# Nanobody replacements against a DUF1840 domain-containing protein

The target is a DUF1840 domain-containing protein from Pseudomonadota.

Target sequence: MLITFRCKAYANITMFGDVGLQMLKLMGHSETVPGAILANDVPQALEQLKAAVEVEKRKAANAEPENDSDEDAEPAISVNHRALPLIELLSAAVKEKCDVMWEST

Starting nanobody, numbered sequentially along its chain: DVQLVESGGGLVQPGGSLRLSCAASGFTFSISYLSWFRQAPGKEREFIGAINIRGGTRYYADSEKGRFTISRDNSKNTLYLQMNSLRPEDTAVYYCAADSDSATVDAEYFDYWGQGTLVTVSS

Folding the sequences together gives this model.
Amino acid sequence: MLITFRCKAYANITMFGDVGLQMLKLMGHSETVPGAILANDVPQALEQLKAAVEVEKRKAANAEPENDSDEDAEPAISVNHRALPLIELLSAAVKEKCDVMWEST
Amino acid sequence: DVQLVESGGGLVQPGGSLRLSCAASGFTFSISYLSWFRQAPGKEREFIGAINIRGGTRYYADSEKGRFTISRDNSKNTLYLQMNSLRPEDTAVYYCAADSDSATVDAEYFDYWGQGTLVTVSS
């Protein structure tokens, strides 16, 4: 399944389904598709996503990050990079006070 | 170095089938998805589908609606695209592409591309 996030203030973001569900979890939302976050609630979702990304970065930094025999540190870096497009969409929605919606595509 | 080489393109009649191959090598730990894209003349590259190389989960664009199937031969590091019920509008250069860190379907986020293989669907 693909998941498309949209709001009136930004271009659509289409993610692979497993990553999209992970993003919903990090935003503090149920992994329900389709769904929406009303404009008044978007700032909290954005801050939760940013905070969760920082937690995952710190987990990677505390693991065995420089040992080639263990790849656990690299998933946390990938979460940060994978969240950036959605962070931009949520930031635009906060600025323009738009609802954010998502659906499977 | 990541290398992607497509093959299997050619001329096929409407209603026909064709199987494309992508030989992939040189993966790093950051590569998670192998994808097929196509580009028709005068259009932008269009996402067709992808496979997660660790879990084997497949993702397809809605526009294909079950005509195309992605599979992977783990023993040969080869990605396949089986195309059935081909139509003239499927005429395009078909590309194999590897993962972007952002895990989106936007072609701009894919760092590694094959050279492409031409598929022409015509009577």
């Amino acid at each position: 399944m693909l998941i498309t996030f949209r709001c009136k203030a930004y271009a659509n973001i289409t993610m692979f389904g497993d990553v999209g569900l992970q993003m919903l979890k990090l935003m503090g939302h149920s992994e329900t598709v389709p769904g929406a976050i009303l404009a008044n609630d978007v700032p909290q979702a954005l801050e939760q996503l940013k905070a969760a990304v920082e937690v995952e970065k710190r987990k990677a930094a505390n693991a065995e990050p420089e040992n080639d025999s263990d790849e656990d540190a690299e998933p946390a870096i990938s979460v940060n990079h994978r969240a950036l497009p959605l962070i931009e969409l949520l930031s635009a929605a906060v600025k323009e006070k738009c609802d954010v919606m998502w659906e499977s595509t | 170095d990541v290398q992607l080489v497509e093959s299997g393109g050619g001329l096929v009649q409407p209603g026909g089938s064709l199987r494309l191959s992508c030989a992939a090598s040189g993966f790093t730990f950051s590569i998670s998805y192998l994808s097929w894209f196509r580009q028709a003349p005068g259009k932008e590259r269009e996402f067709i589908g992808a496979i997660n190389i660790r879990g084997g989960t497949r993702y397809y664009a809605d526009s294909e609606k079950g005509r195309f199937t992605i599979s992977r031969d783990n023993s040969k590091n080869t990605l396949y695209l089986q195309m059935n019920s081909l139509r003239p509008e499927d005429t395009a250069v078909y590309y194999c592409a590897a993962d972007s860190d952002s895990a989106t379907v936007d072609a701009e986020y894919f760092d590694y591309w094959g050279q492409g293989t031409l598929v022409t669907v015509s009577s």

Every structure and binding outcome here is a prediction from a modeled interface, not a measurement.

## CDR3 and the target's strand and helix

What do R58T, T104M and V105N do to the starting design, the first reference? Predicted affinity is much lower, and no reliable binding pose emerges. Binder R58 and T104 only graze the target, but V105 rests against target L2, T14 and F16 and shares a backbone hydrogen bond with T14. Polar asparagine may suit that largely nonpolar patch poorly.

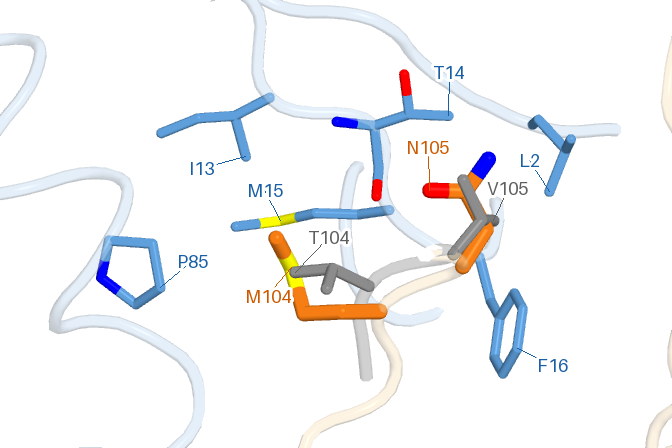
T104M and V105N, with old side chains gray, new ones orange, and target residues including L2, T14 and F16 blue. The close-ups each come from a single predicted structure, whose polar contacts are dashed; the discussion ignores those that don't recur across predictions.

How do D101Y, S102A and A103G fare? They come out ahead in the prediction and form the new reference. Tyrosine keeps the aspartate's contact with target H81 and adds S78, plausibly because its ring covers more of the helix. Binder A102 makes only glancing contacts. Glycine gives up packing against target F16, V19 and R82 but keeps the backbone hydrogen bond to F16.

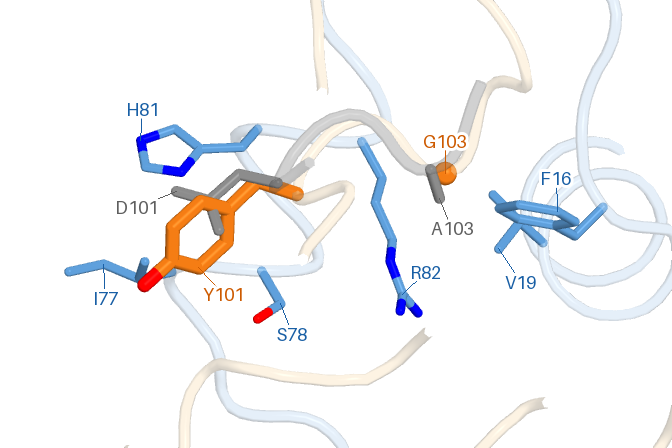
A103G and D101Y beside target F16, S78, H81 and R82.

## The rim and CDR2

What follows from F29H, R54D and Y109I? The trial is expected to reduce affinity, so the reference stays. Binder F29 and R54 brush target P75 and E74 respectively, while Y109 lies against target P85. None of the new residues holds a lasting contact, and losing the ring against proline may contribute.

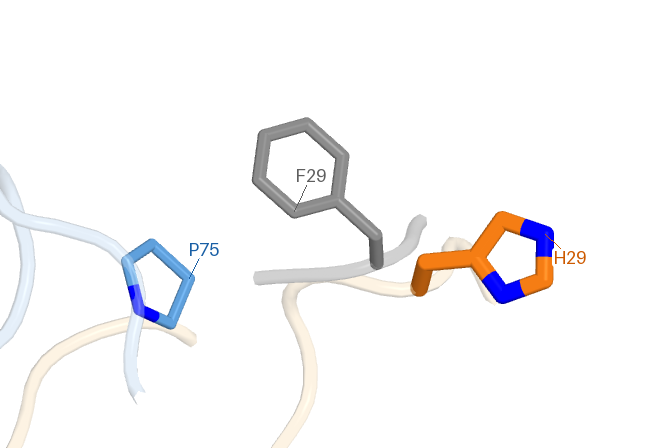
F29H near target P75.

And F29L, N52F, Y59R and S100M? They come out behind in the prediction, with a shifted pose. Binder position 52 trades a hydrogen bond to target D18 for packing against E74. Arginine forms a salt bridge with D18 but lacks the tyrosine's contacts with target M1 and L2. Binder Y33 also loses its bond to D18, while L29 and M100 make little or no contact. The new charge pair apparently does not offset the losses.

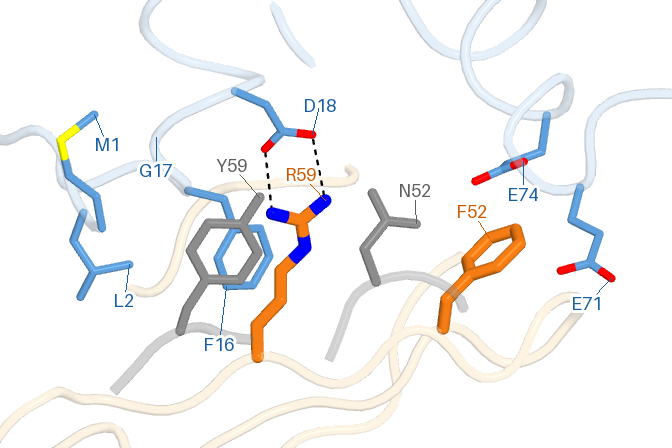
Y59R and N52F among target L2, F16, D18 and E74.

## Around target F16

Where do G103A, T104R and F110Y leave the design? Far behind the reference in the prediction. Alanine regains packing against target F16, V19 and R82, arginine meets target I13, and binder position 110 still only skims F16. Binder Y109 loses target P85, but the contacts do not readily explain so large a drop.

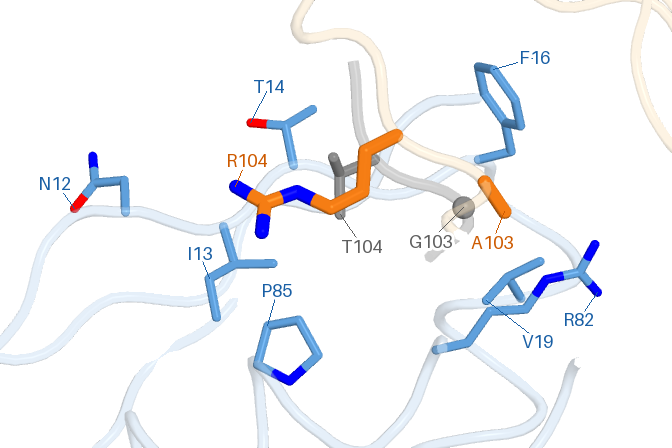
G103A and T104R with target I13, F16, V19 and R82.

What about Y33M, S100R and V105T? They are expected to enhance affinity, and all three join the reference. Methionine keeps target F16 but gives up V19 and the hydrogen bond to D18, and binder R100 makes no stable contact. Threonine, branched like valine, preserves packing against target L2 and F16 and the backbone bond to T14. Binder Y101 now reaches target I77, and binder T104 target M15, so the benefit may lie in how CDR3 settles.

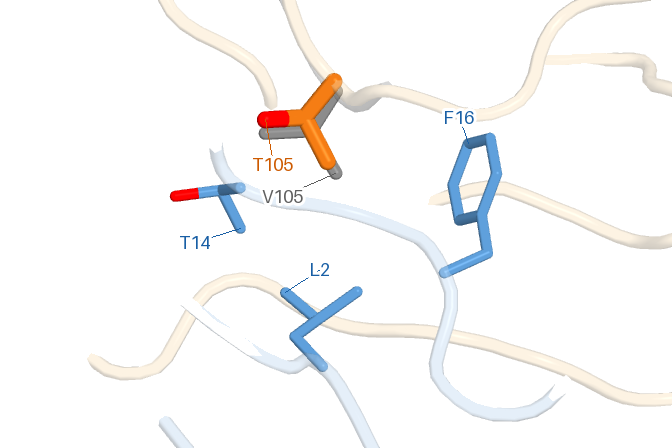
V105T beside target L2, T14 and F16.

## The target's acidic loop and neighboring helix

How does the design respond to N52V, R54S and Y109K? Predicted affinity is far lower. Valine meets target I77 and lysine forms a salt bridge with target E88, but serine lacks the arginine's hydrogen bonds to the backbone of target D70 and E71. The pose shifts, separating binder Y101 from target I77 and S78, and binder Y59 from target L2, which may outweigh the gains.

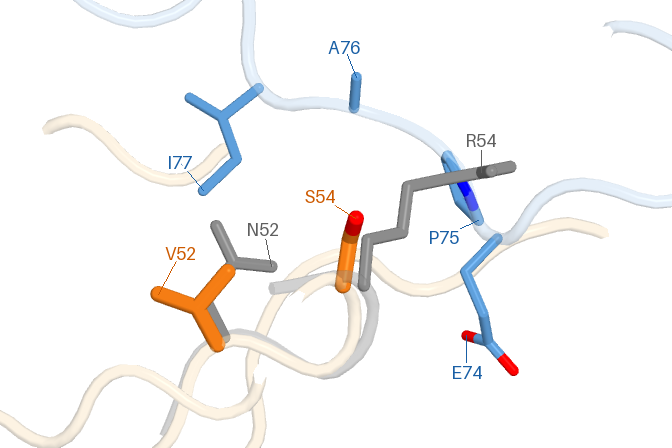
R54S and N52V near target P75 and I77, with the old binder laid onto the new pose.

What happens with R54K, Y59L and Y101E? The trial is expected to hurt greatly, and the binder cannot be placed with confidence. In the reference, binder Y59 touches target L2 and F16 and hydrogen-bonds to D18, a bond leucine's side chain cannot make. Binder Y101 covers target I77, S78 and H81, where charged glutamate is probably a poor substitute for a ring.

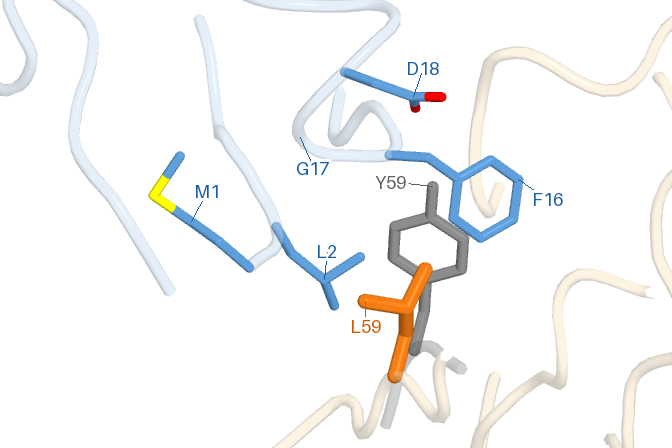
Y59L with target L2, F16 and D18.

How do A50V, R54E and Y101N compare with the reference? They fall far behind in the prediction, without a dependable pose. Valine may crowd target F16, which binder A50 already touches. Glutamate brings negative charge toward acidic target D70 and E71, and asparagine offers the helix less surface than tyrosine. Any of these could be responsible.

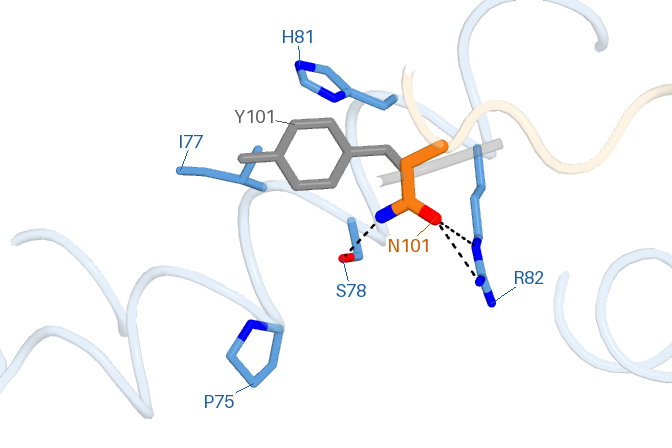
Y101N beside target I77, S78, H81 and R82.

What is the effect of R54Y, G103Y, Y109F and F110Y? They are expected to reduce affinity sharply. Binder Y54 exchanges the arginine's hydrogen bonds for packing against target E74, while binder positions 109 and 110 keep their contacts. Binder Y103 leans on target R82 and P85 but loses the backbone bond to F16, suggesting that its bulk displaces the loop from the strand.

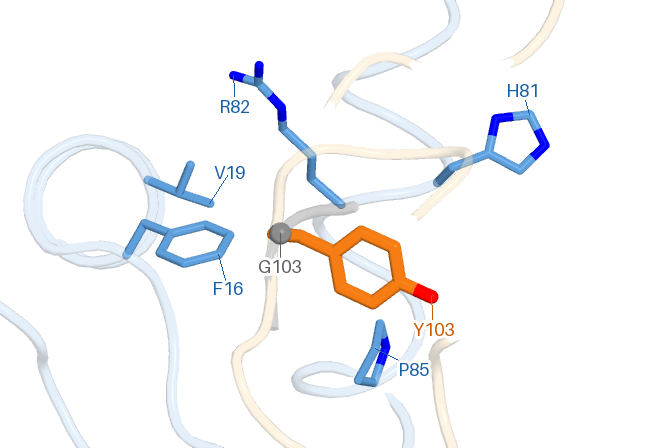
G103Y among target F16, R82 and P85.

## CDR3 and CDR1 across the central patch

Do Y101L, A102S, T104S and T105L change the prediction? Yes, predicted affinity is much lower, with no trustworthy pose. In the reference, this stretch runs from the target's helix at H81 past M15 to T14. Removing the ring and both branched threonines could disturb its fit at either end.

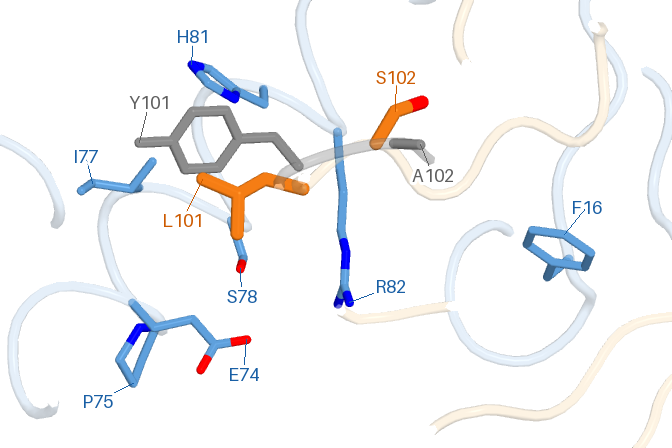
Y101L and A102S near target F16, S78, H81 and R82.

What comes of I31L, M33Y, L34M and D111A? The design comes out far behind in the prediction and has no settled pose. Of these binder residues, only M33 steadily touches the target in the reference, at F16. Tyrosine fits there in the starting design, so the contacts leave this result unexplained.

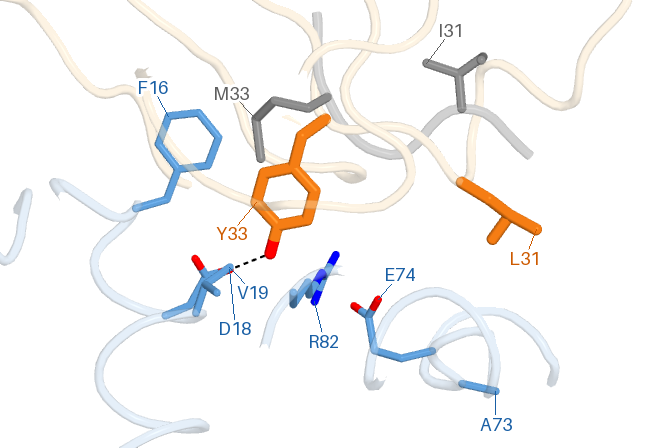
M33Y and I31L with target F16, D18, V19 and E74.

Where does the trial of Y59F, G103I and Y109V land? Behind the reference in the prediction. Phenylalanine packs against target M1, L2 and F16 but has no hydroxyl for D18, and valine loses target P85. Isoleucine keeps the backbone bond to target F16 and adds H81 and R82. It may compete for room with binder Y101, which loses target S78 and its backbone hydrogen bond to R82.

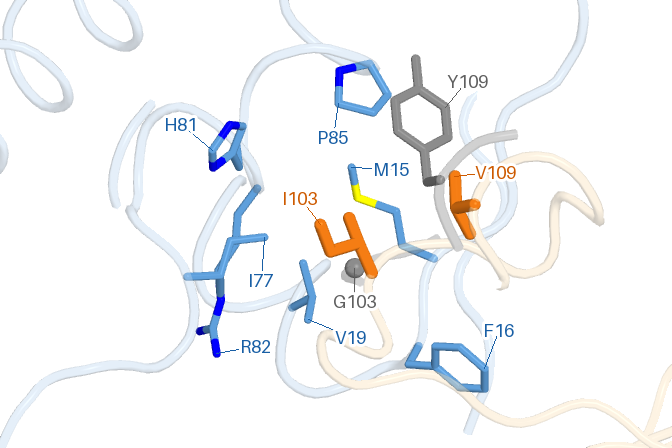
G103I and Y109V beside target F16, H81, R82 and P85.

How about Y101W, T104Q and Y109G? These are expected to hurt considerably, and the pose is uncertain. The replaced residues cover the target's helix from I77 to P85, along with target M15. Tryptophan may be too bulky for the tyrosine's place, and glycine may loosen the loop.

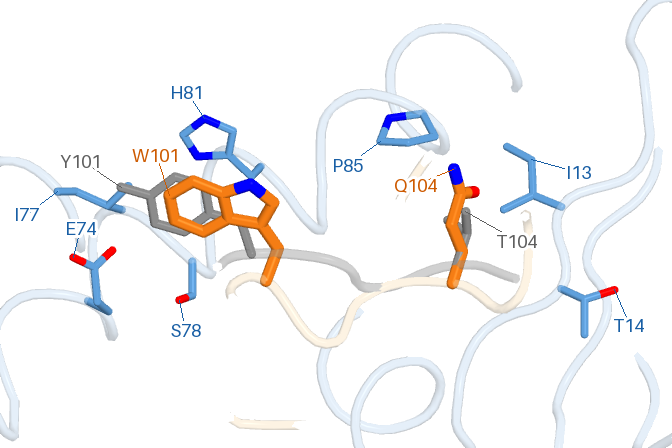
Y101W and T104Q with target T14, S78, H81 and P85.

What do S32D, G103M and T105N bring? Much lower predicted affinity, with no convincing placement. Binder S32 only grazes target R82, whereas binder G103 and T105 hydrogen-bond to the backbone of target F16 and T14. The new side chains may upset that pairing, and the earlier trial with asparagine at binder position 105 also lacks a reliable pose.

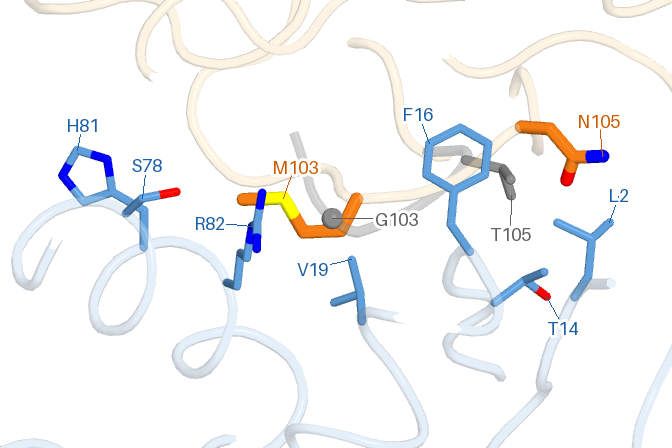
G103M and T105N near target L2, T14, F16 and R82.

## The flanks of the interface

How do R54Y, Y101L, G103A and Y109N turn out? They are expected to reduce affinity. Binder Y54 spreads along target D72 to P75 in place of the arginine's hydrogen bonds, and alanine adds packing against target R82. Leucine, however, retains only target H81, and asparagine loses P85. Wider contact with the acidic loop seems not to compensate.

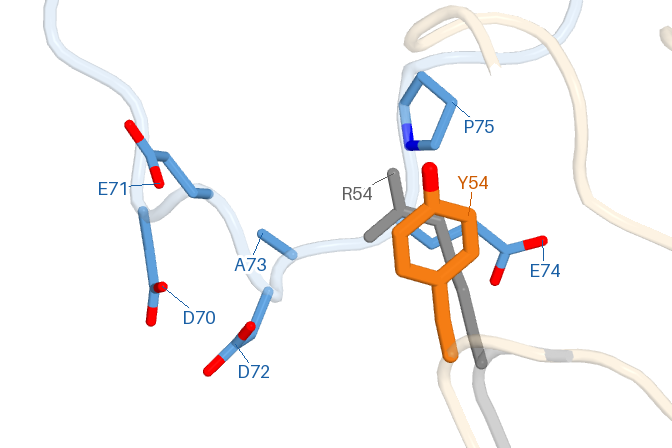
R54Y alongside target residues D70 through P75.

What results from E108R, Y109D, F110W and D111A? Predicted affinity is higher, and this design becomes the reference. Tryptophan packs against target F16, which phenylalanine only brushes, while aspartate keeps just a light touch on target P85. Binder T105 trades packing against target F16 for T14, and binder Y59 loses target L2. The larger ring is a plausible contributor, though binder R108 and A111, neither in steady contact, could act through charge or loop shape.

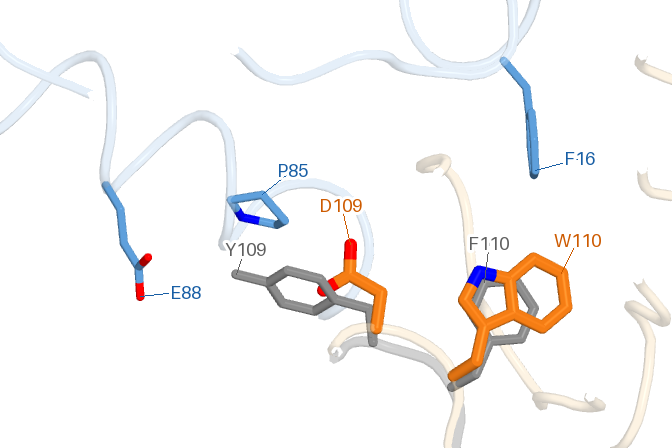
Y109D and F110W with target F16, P85 and E88.

And what of R54K, Y101E and T105Y? They come out far behind in the prediction, with no credible pose. Binder R54 has no lasting contact in this reference, which points toward the other replacements. Glutamate removes the ring lying against target S78 and H81, and tyrosine may be too large beside target L2 and T14.

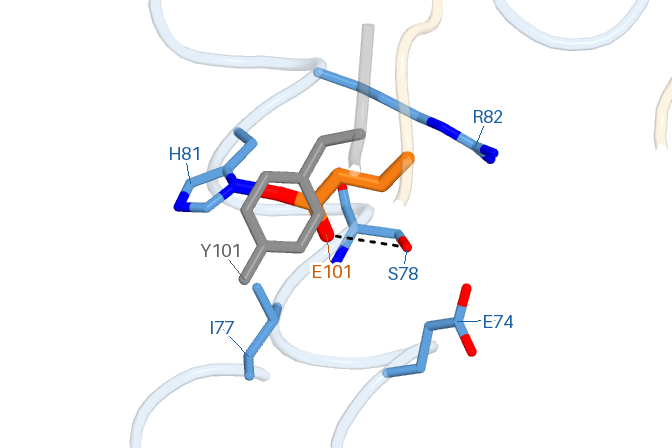
Y101E beside target S78, H81 and R82.

## The whole interface

The best design carries Y33M, S100R, D101Y, S102A, A103G, V105T, E108R, Y109D, F110W and D111A. Its predicted affinity is much higher than the starting design's, and its interface is modeled with moderate confidence.

Final sequence: DVQLVESGGGLVQPGGSLRLSCAASGFTFSISMLSWFRQAPGKEREFIGAINIRGGTRYYADSEKGRFTISRDNSKNTLYLQMNSLRPEDTAVYYCAADRYAGTTDARDWAYWGQGTLVTVSS

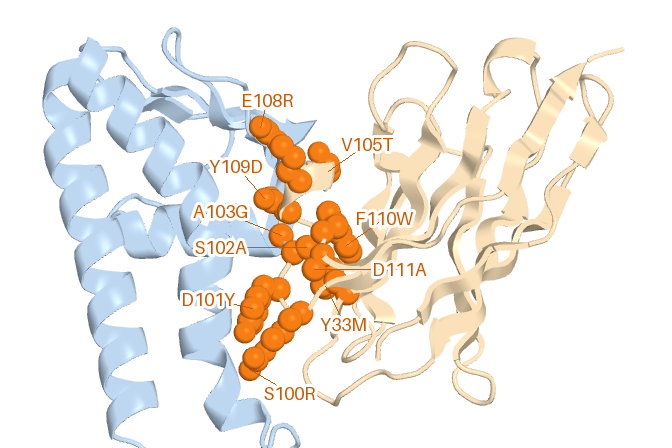
The final complex, with the target pale blue, the binder pale orange and side chains that differ from the start as orange spheres.

The predictions favor a nonpolar surround for target F16, supplied by binder M33, F47, A50, Y59 and W110, with Y59 also hydrogen-bonding to target D18. Along the strand, they favor glycine at binder position 103 and a small branched residue at 105, whose backbones bond to target F16 and T14, with binder T104 against target M15. On the helix, they favor binder Y101, its ring against target S78 and H81 and its backbone bonded to R82.

Because the replacements come in groups, each preference is an inference. With that caution, the predictions favor avoiding larger residues at binder position 103, asparagine or bulky side chains at 105, and loss of the tyrosine at 59 or 101. They also favor preserving these central contacts over adding new ones at the rim.